# Side-chain changes in a minibinder against Plexin-A3

The target was an IPT/TIG domain of human Plexin-A3.

Target sequence: PRITQIHPLVGPKEGGTRVTIVGENLGLLSREVGLRVAGVRCNSIPAEYISAERIVCEMEESLVPSPPPGPVELCVGDCSADFRTQSEQVYSFV

Starting binder sequence: SRRALLRRWRRLLRRAERAGLPPDDIEEIRAKIRYRARQTEGEEARIRRNMRYEIAQLRAIVERQERALQ

Folding the sequences together gives this model.
């Protein structure tokens, strides 16, 4: 898998932001794709996942009072080295 | 060719159904096949490369499921 773009790059620590992840070979089944955005779990939305090139996930609430910014981390299946990646872009909390 | 990849993918999907993959998983995969069959935008070589990745992922899933039935 490879991530080429994410948007938006900012969102509230309370969660609920839908983050779009664009790339290549991101996975076949929504239930086998694990996503964390700046360390926070982001739950894939199956209805928005019609190709291996774009996934939308919904941010959970951050449990940390001042959550640091960080990349999107994606893994597929058992998350072996060939099936995990992270974005170069960084997501920040407002 | 894309047609040949689609035939392989559909055959593998039927194999997945016989192996007992959940209906929701089957429908997710069927939707992806429809998307690739109808896709008109993008470079053909890239489309085929992405389809090969998708097919390889399904094969791995099916093989795991079949092994679990033995």
């Amino acid at each position: 898998p490879r991530i080429t773009q994410i948007h938006p790059l900012v969102g509230p620590k309370e969660g609920g932001t839908r983050v779009t992840i664009v790339g290549e070979n991101l996975g076949l089944l929504s239930r086998e794709v694990g996503l964390r955005v700046a360390g926070v779990r982001c739950n894939s939305i199956p209805a928005e996942y019609i190709s291996a090139e774009r996934i939308v996930c919904e941010m959970e609430e951050s449990l940390v009072p001042s959550p640091p910014p960080g990349p999107v981390e994606l893994c597929v299946g058992d998350c072996s080295a060939d099936f995990r990646t992270q974005s170069e872009q960084v997501y920040s909390f407002v | 060719s894309r047609r040949a990849l689609l035939r392989r993918w559909r055959r593998l999907l039927r194999r997945a159904e016989r192996a007992g993959l959940p209906p929701d998983d089957i429908e997710e995969i069927r939707a992806k096949i429809r998307y690739r069959a109808r896709q008109t935008e993008g470079e053909e070589a890239r489309i085929r490369r992405n389809m090969r990745y998708e097919i390889a992922q399904l094969r791995a899933i099916v093989e795991r499921q079949e092994r679990a039935l033995q």

Every structure and binding effect described here was predicted by computation, not measured.

## Binder helix 3 near target Glu24 and Glu53

Once arginine was introduced in place of binder Asn50 in trial 1, the design became a tighter binder in the prediction. The asparagine had hydrogen-bonded to target Glu53, whereas the longer, positively charged arginine lay against target Glu24 and Glu53 and formed salt bridges with them. Binder Tyr53 also gained contacts with target Gly27 and Ala52. Charge pairing with this acidic patch probably explained the gain, and the variant became the running best.

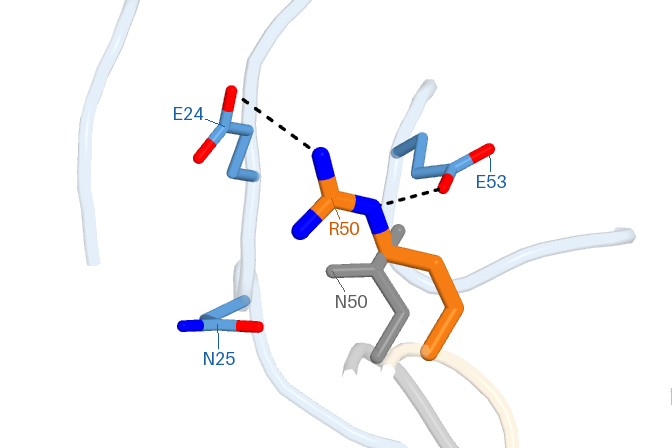
Arginine (orange, the new side chain) in place of binder Asn50 (gray, the old), with target Glu24, Asn25 and Glu53 in blue. Only one of the repeated predictions is pictured each time, with dashes for its possible hydrogen bonds; the discussion ignores those that don't recur across predictions.

## The surface around target Leu28 and Leu29

In trial 2, the variant with isoleucine in place of binder Glu28 and glutamine in place of Lys32 showed a large decrease in predicted affinity. Glu28 had hydrogen-bonded to the side chain and backbone of target Ser30, and Lys32 to the backbone of target Leu28 and Tyr49. The variant could not be placed reliably on the target. Isoleucine has no polar group and glutamine lacks the charge and reach of lysine, so either change could have been responsible.

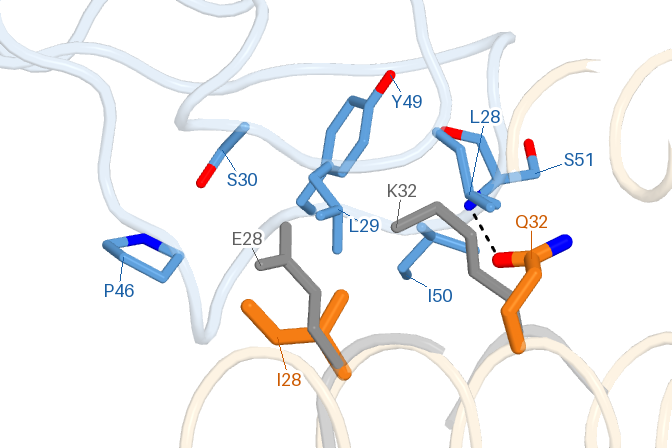
Isoleucine in place of binder Glu28 and glutamine in place of Lys32, with target Leu28, Leu29, Ser30 and Tyr49.

In trial 3, threonine in place of binder Ile61 did not appreciably alter predicted binding. Isoleucine had rested on target Leu28 and Leu29, while the smaller threonine only grazed target Leu28 and Glu32. Binder Glu54 also lost its packing against target Leu28. These contacts appeared dispensable, and the running best was unchanged.

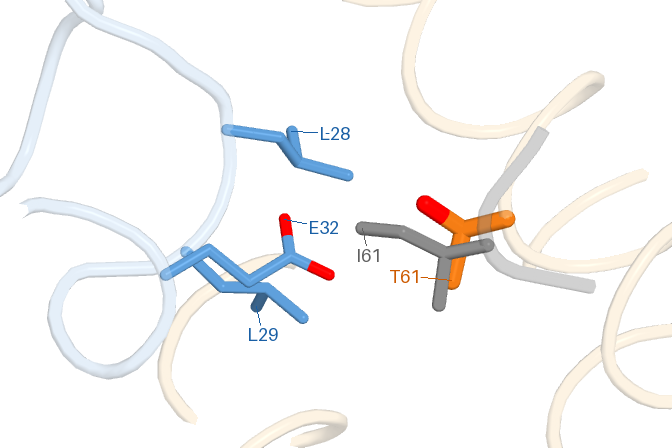
Threonine in place of binder Ile61, with target Leu28, Leu29 and Glu32.

Trial 4 combined asparagine in place of binder Glu54 with leucine in place of Ile61, a pair expected to come out about level with the running best if tested. Glu54 had contacted target Leu28 and hydrogen-bonded to the backbone of target Ala52, and Ile61 had lain against both target leucines. Their replacements made only glancing contact. Binder helix 2 lost some packing, but its Ala31 gained contact with target Ile50 and its Arg36 a hydrogen bond to the backbone of target Ser51, which may have compensated. Neither change was kept.

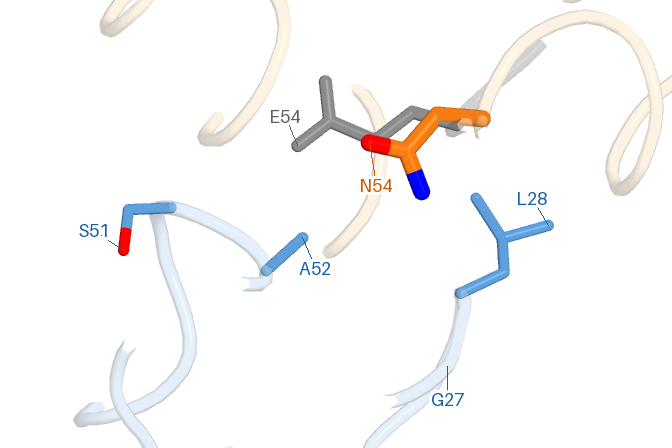
Asparagine in place of binder Glu54, with target Gly27, Leu28, Ser51 and Ala52.

## Binder helix 3 between target Glu32 and Glu53

Once trial 5 introduced arginine in place of binder Gln57 and glutamate in place of Arg64, modelled binding became far tighter. Arg57 lay against target Leu28, as the glutamine had, and added a salt bridge to target Glu32. That acid had previously paired with binder Arg64, whose replacement made no lasting contact. Binder Ile29 lost its contact with target Leu28. A salt bridge nearer the middle of the interface may have been more useful, although this trial could not separate the changes. Both entered the running best.

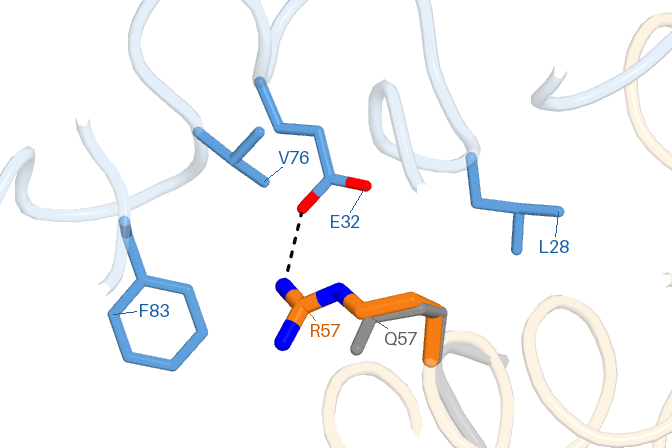
Arginine in place of binder Gln57, with target Leu28, Glu32, Val76 and Phe83.

In trial 6, with asparagine in place of binder Arg50 and threonine in place of Ile61, computed affinity increased slightly. The restored Asn50 traded the arginine's salt bridges for a hydrogen bond to target Glu53, while binder Arg46 paired with target Glu24. Thr61 only brushed the surface where isoleucine had packed. Arginine at position 50 had earlier been favored and threonine at 61 neutral, so the small gain may have depended on the new background, and the contacts did not clearly explain it. Both changes were carried forward.

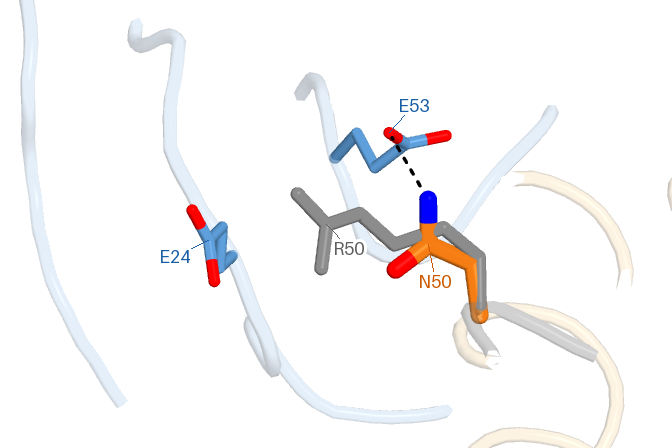
Asparagine in place of binder Arg50, with target Glu24 and Glu53.

## Binder helices 2 and 3 across the target loops

In trial 7, glutamine in place of binder Lys32 together with isoleucine in place of Arg57 greatly reduced predicted binding. No dependable complex was obtained. Lys32 had linked the target loops carrying Leu28 and Tyr49, and Arg57 had paired with target Glu32. Removing both positive charges probably disrupted these interactions, in unknown proportions.

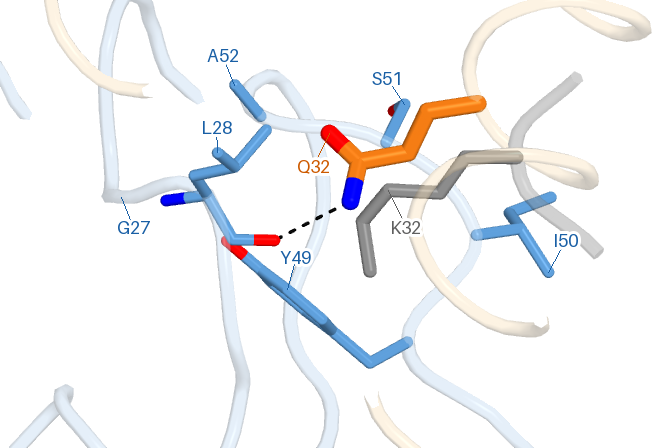
Glutamine in place of binder Lys32, with target Leu28, Tyr49, Ile50 and Ser51.

Serine in place of binder Ile29, in trial 8, was expected to fall far behind the running best if tested. The isoleucine had packed against target Leu29, and without it the binder's position was uncertain. A small polar side chain presumably could not cover that hydrophobic surface.

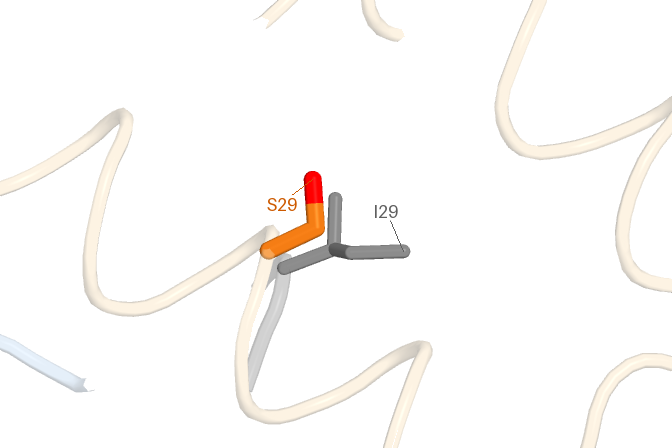
Serine in place of binder Ile29, with the previous binder superimposed on the new pose.

Once tyrosine was introduced in place of binder Arg36 in trial 9, the design became a far weaker binder in the prediction. The salt bridge to target Glu53 disappeared, and the ring merely skimmed target Ile50, Ser51 and Ala52. Binder Lys32 also moved its hydrogen bond from the backbone of target Tyr49 to that of Ile50 and stopped packing against either. Both the missing charge and this disturbance may have contributed.

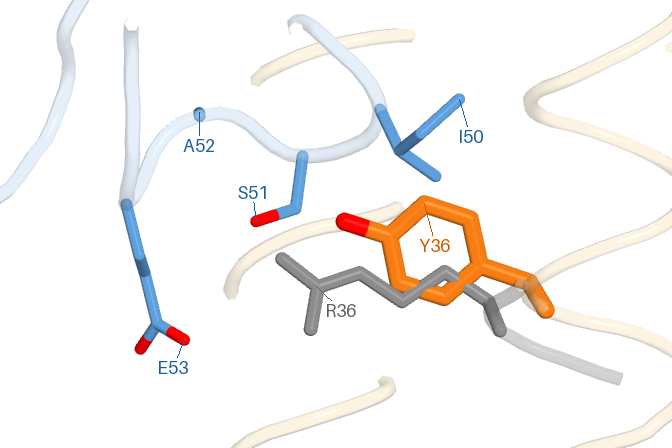
Tyrosine in place of binder Arg36, with target Ile50, Ser51, Ala52 and Glu53.

In trial 10, the variant with glutamine in place of binder Arg57 had sharply decreased predicted affinity. Glutamine still lay against target Leu28 but formed no salt bridge with target Glu32. Elsewhere, binder Arg46 lost its pairing with target Glu24, and binder Tyr53 shifted from target Gly27 to Leu26. This reversal isolated position 57 and suggested that packing alone was insufficient there, at least with binder Arg64 no longer available to pair with target Glu32.

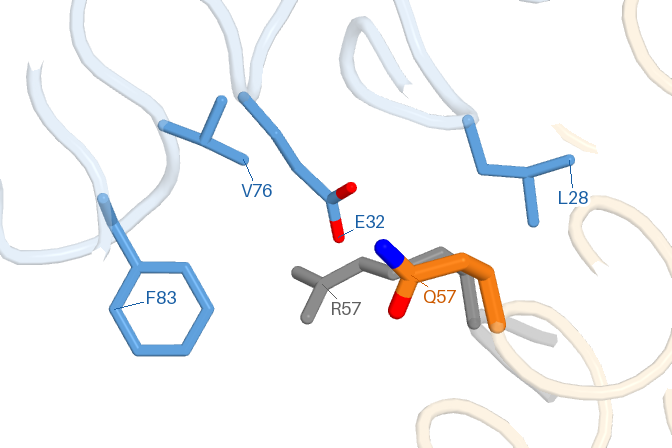
Glutamine in place of binder Arg57, with target Leu28, Glu32, Val76 and Phe83.

In trial 11, phenylalanine in place of binder Lys32 and leucine in place of Tyr53 strongly reduced computed binding. No reliable binding mode emerged. Tyr53 had hydrogen-bonded to the backbone of target Asn25 and Gly27 and rested against target Ala52. Neither nonpolar replacement could reproduce the original hydrogen bonds to the target backbone, which was a plausible cause of the joint loss.

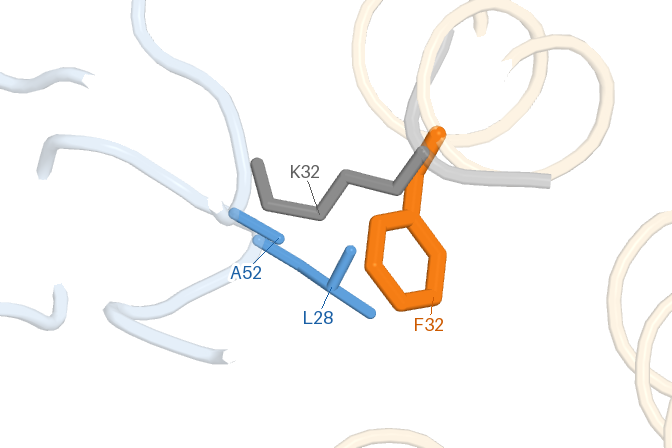
Phenylalanine in place of binder Lys32, with target Leu28 and Ala52 and the previous binder superimposed on the new pose.

Trial 12 paired aspartate in place of binder Glu28 with glutamate in place of Asn50, and the variant was expected to trail the running best by a wide margin. Its contacts could not be assigned with confidence. Aspartate kept the charge but may have been too short to reach target Ser30. Glutamate at position 50 would have put an acid beside target Glu53, the asparagine's former partner, so repulsion was also possible.

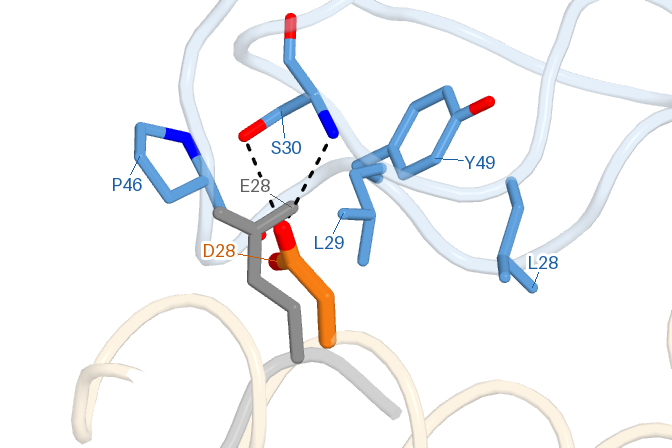
Aspartate in place of binder Glu28, with target Leu29, Ser30, Pro46 and Tyr49.

## Binder helix 2 along target Leu29, Ser30 and Arg31

Once trial 13 introduced tyrosine in place of binder Ala31 and leucine in place of Lys32, predicted binding became much weaker. Ala31 had only grazed target Ile50, and a bulky ring may not have fitted there. Leucine, for its part, could not donate the lysine's hydrogen bonds. The modelled placement was too uncertain to distinguish these explanations.

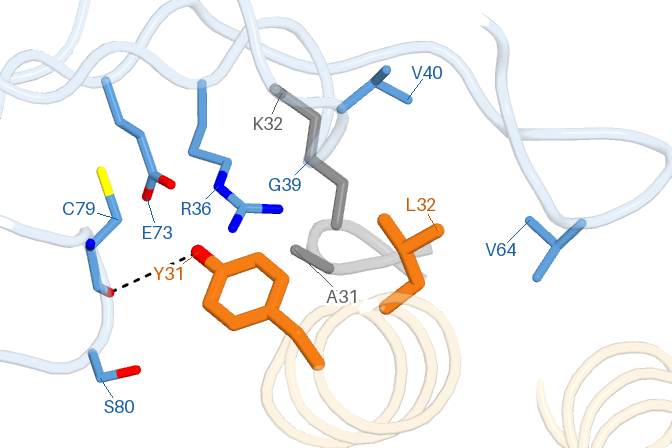
Leucine in place of binder Lys32 and tyrosine in place of Ala31, with target Arg36, Val40, Val64 and Glu73 and the previous binder superimposed on the new pose.

With phenylalanine in place of binder Glu28, in trial 14, computed affinity decreased steeply. The glutamate had fitted against target Leu29, Ser30 and Pro46 while hydrogen-bonding to the serine, and the variant gave no trustworthy complex. Made alone, this change suggested that the site needed a hydrogen-bond acceptor or lacked room for a ring.

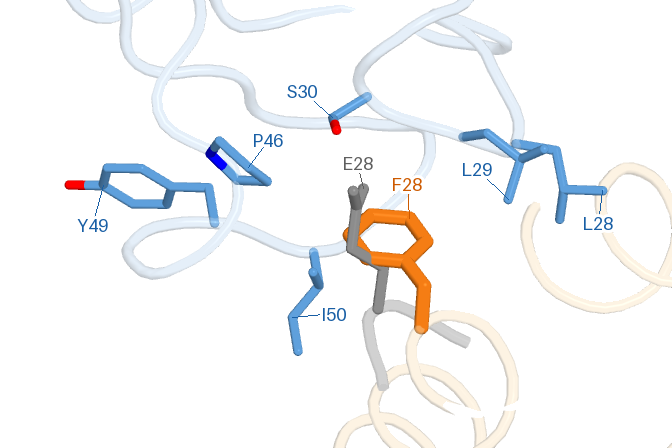
Phenylalanine in place of binder Glu28, with target Leu29, Ser30, Pro46 and Tyr49.

In trial 15, methionine in place of binder Ile29 greatly reduced modelled binding. Methionine retained the contact with target Leu29 and also reached target Leu28, so the contacts did not explain the loss. Together with the serine result, it suggested a need for the compact, branched shape of isoleucine as well as its hydrophobicity.

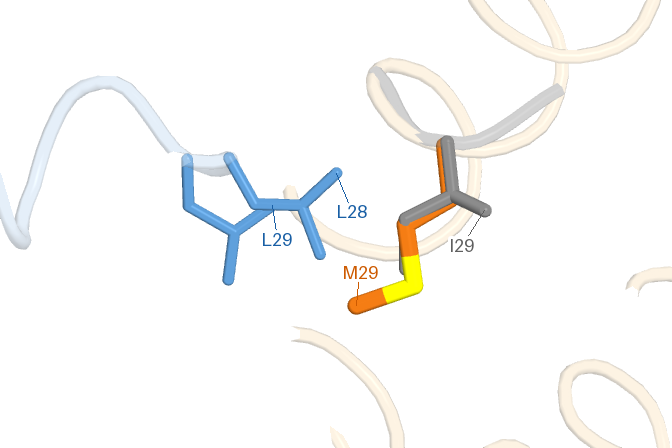
Methionine in place of binder Ile29, with target Leu28 and Leu29.

Trial 16 put leucine in place of both Asp25 and Lys32 of the binder, a combination predicted to finish far behind the running best. Asp25 had contacted target Leu29 and formed a salt bridge with target Arg31. Leucine could supply neither that charge pair nor the hydrogen bonds of Lys32, and no convincing arrangement on the target was found. The cost of losing Asp25 alone remained unknown.

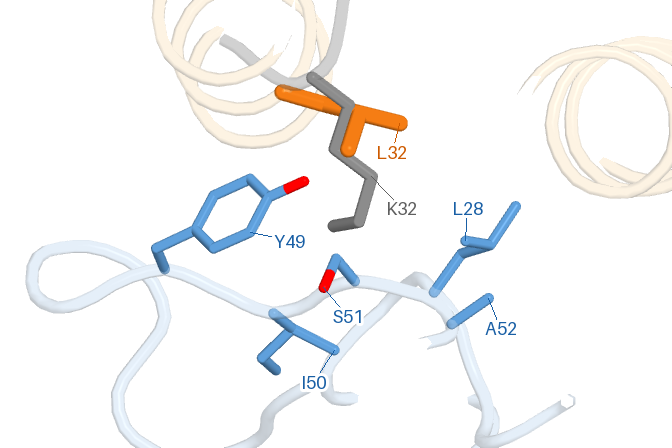
Leucine in place of binder Lys32, with target Leu28, Tyr49, Ile50 and Ser51.

## Binder helix 3 along target Glu24 to Gly27

Once glutamate in place of binder Asn50 and glutamine in place of Tyr53 were introduced in trial 17, the design was predicted to bind far more weakly. Its orientation on the target was unresolved. Glutamate may have been repelled by target Glu24 and Glu53, while glutamine lacked the ring that had covered target Asn25, Gly27 and Ala52. Neither effect was isolated, and the running best was retained.

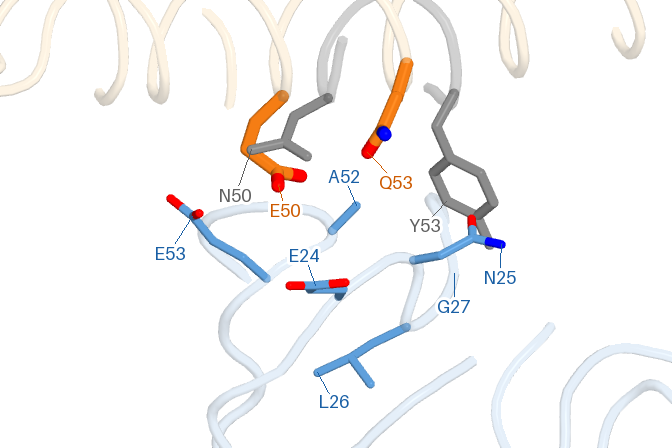
Glutamine in place of binder Tyr53 and glutamate in place of Asn50, with target Glu24, Asn25, Gly27, Ala52 and Glu53.

## The whole interface

The best design overall came from trial 6. It differed from the start by arginine in place of Gln57, threonine in place of Ile61 and glutamate in place of Arg64. Its predicted binding was far stronger than that of the starting binder, and its interface was modelled with confidence.

Final binder sequence: SRRALLRRWRRLLRRAERAGLPPDDIEEIRAKIRYRARQTEGEEARIRRNMRYEIARLRATVEEQERALQ

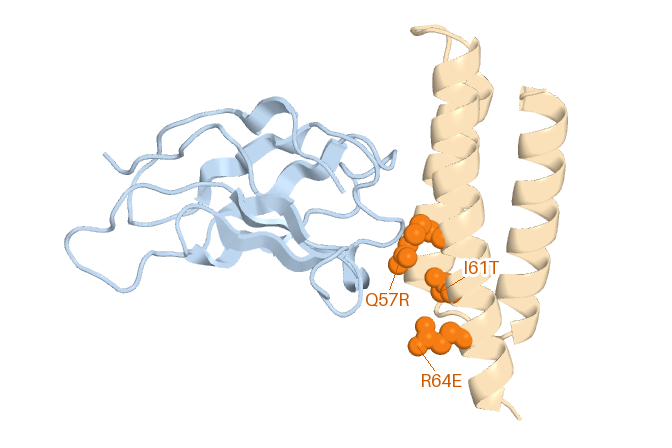
The final complex, with the target in pale blue, the binder in pale orange and the side chains that differ from the start as orange spheres.

The predictions favored a binder that covered target Leu28 and Leu29 and surrounded them with matched charges and hydrogen bonds. Single changes gave the clearest support to binder Glu28 as an acceptor for target Ser30, Ile29 as a branched hydrophobic partner for target Leu29, and Arg36 and Arg57 as positive partners for target Glu53 and Glu32, respectively. Binder Lys32 and Tyr53, which hydrogen-bonded to the target backbone, and Asp25, which paired with target Arg31, also appeared worth keeping, although they were only changed alongside other residues.

Binder position 50 accommodated asparagine or arginine, and positions 54 and 61 tolerated the replacements tried. The predictions disfavored variants that put nonpolar side chains at the polar anchors, removed the charge at binder position 36 or 57, replaced Ile29 with a small polar or longer flexible residue, or carried glutamate at position 50 facing the target's acidic patch.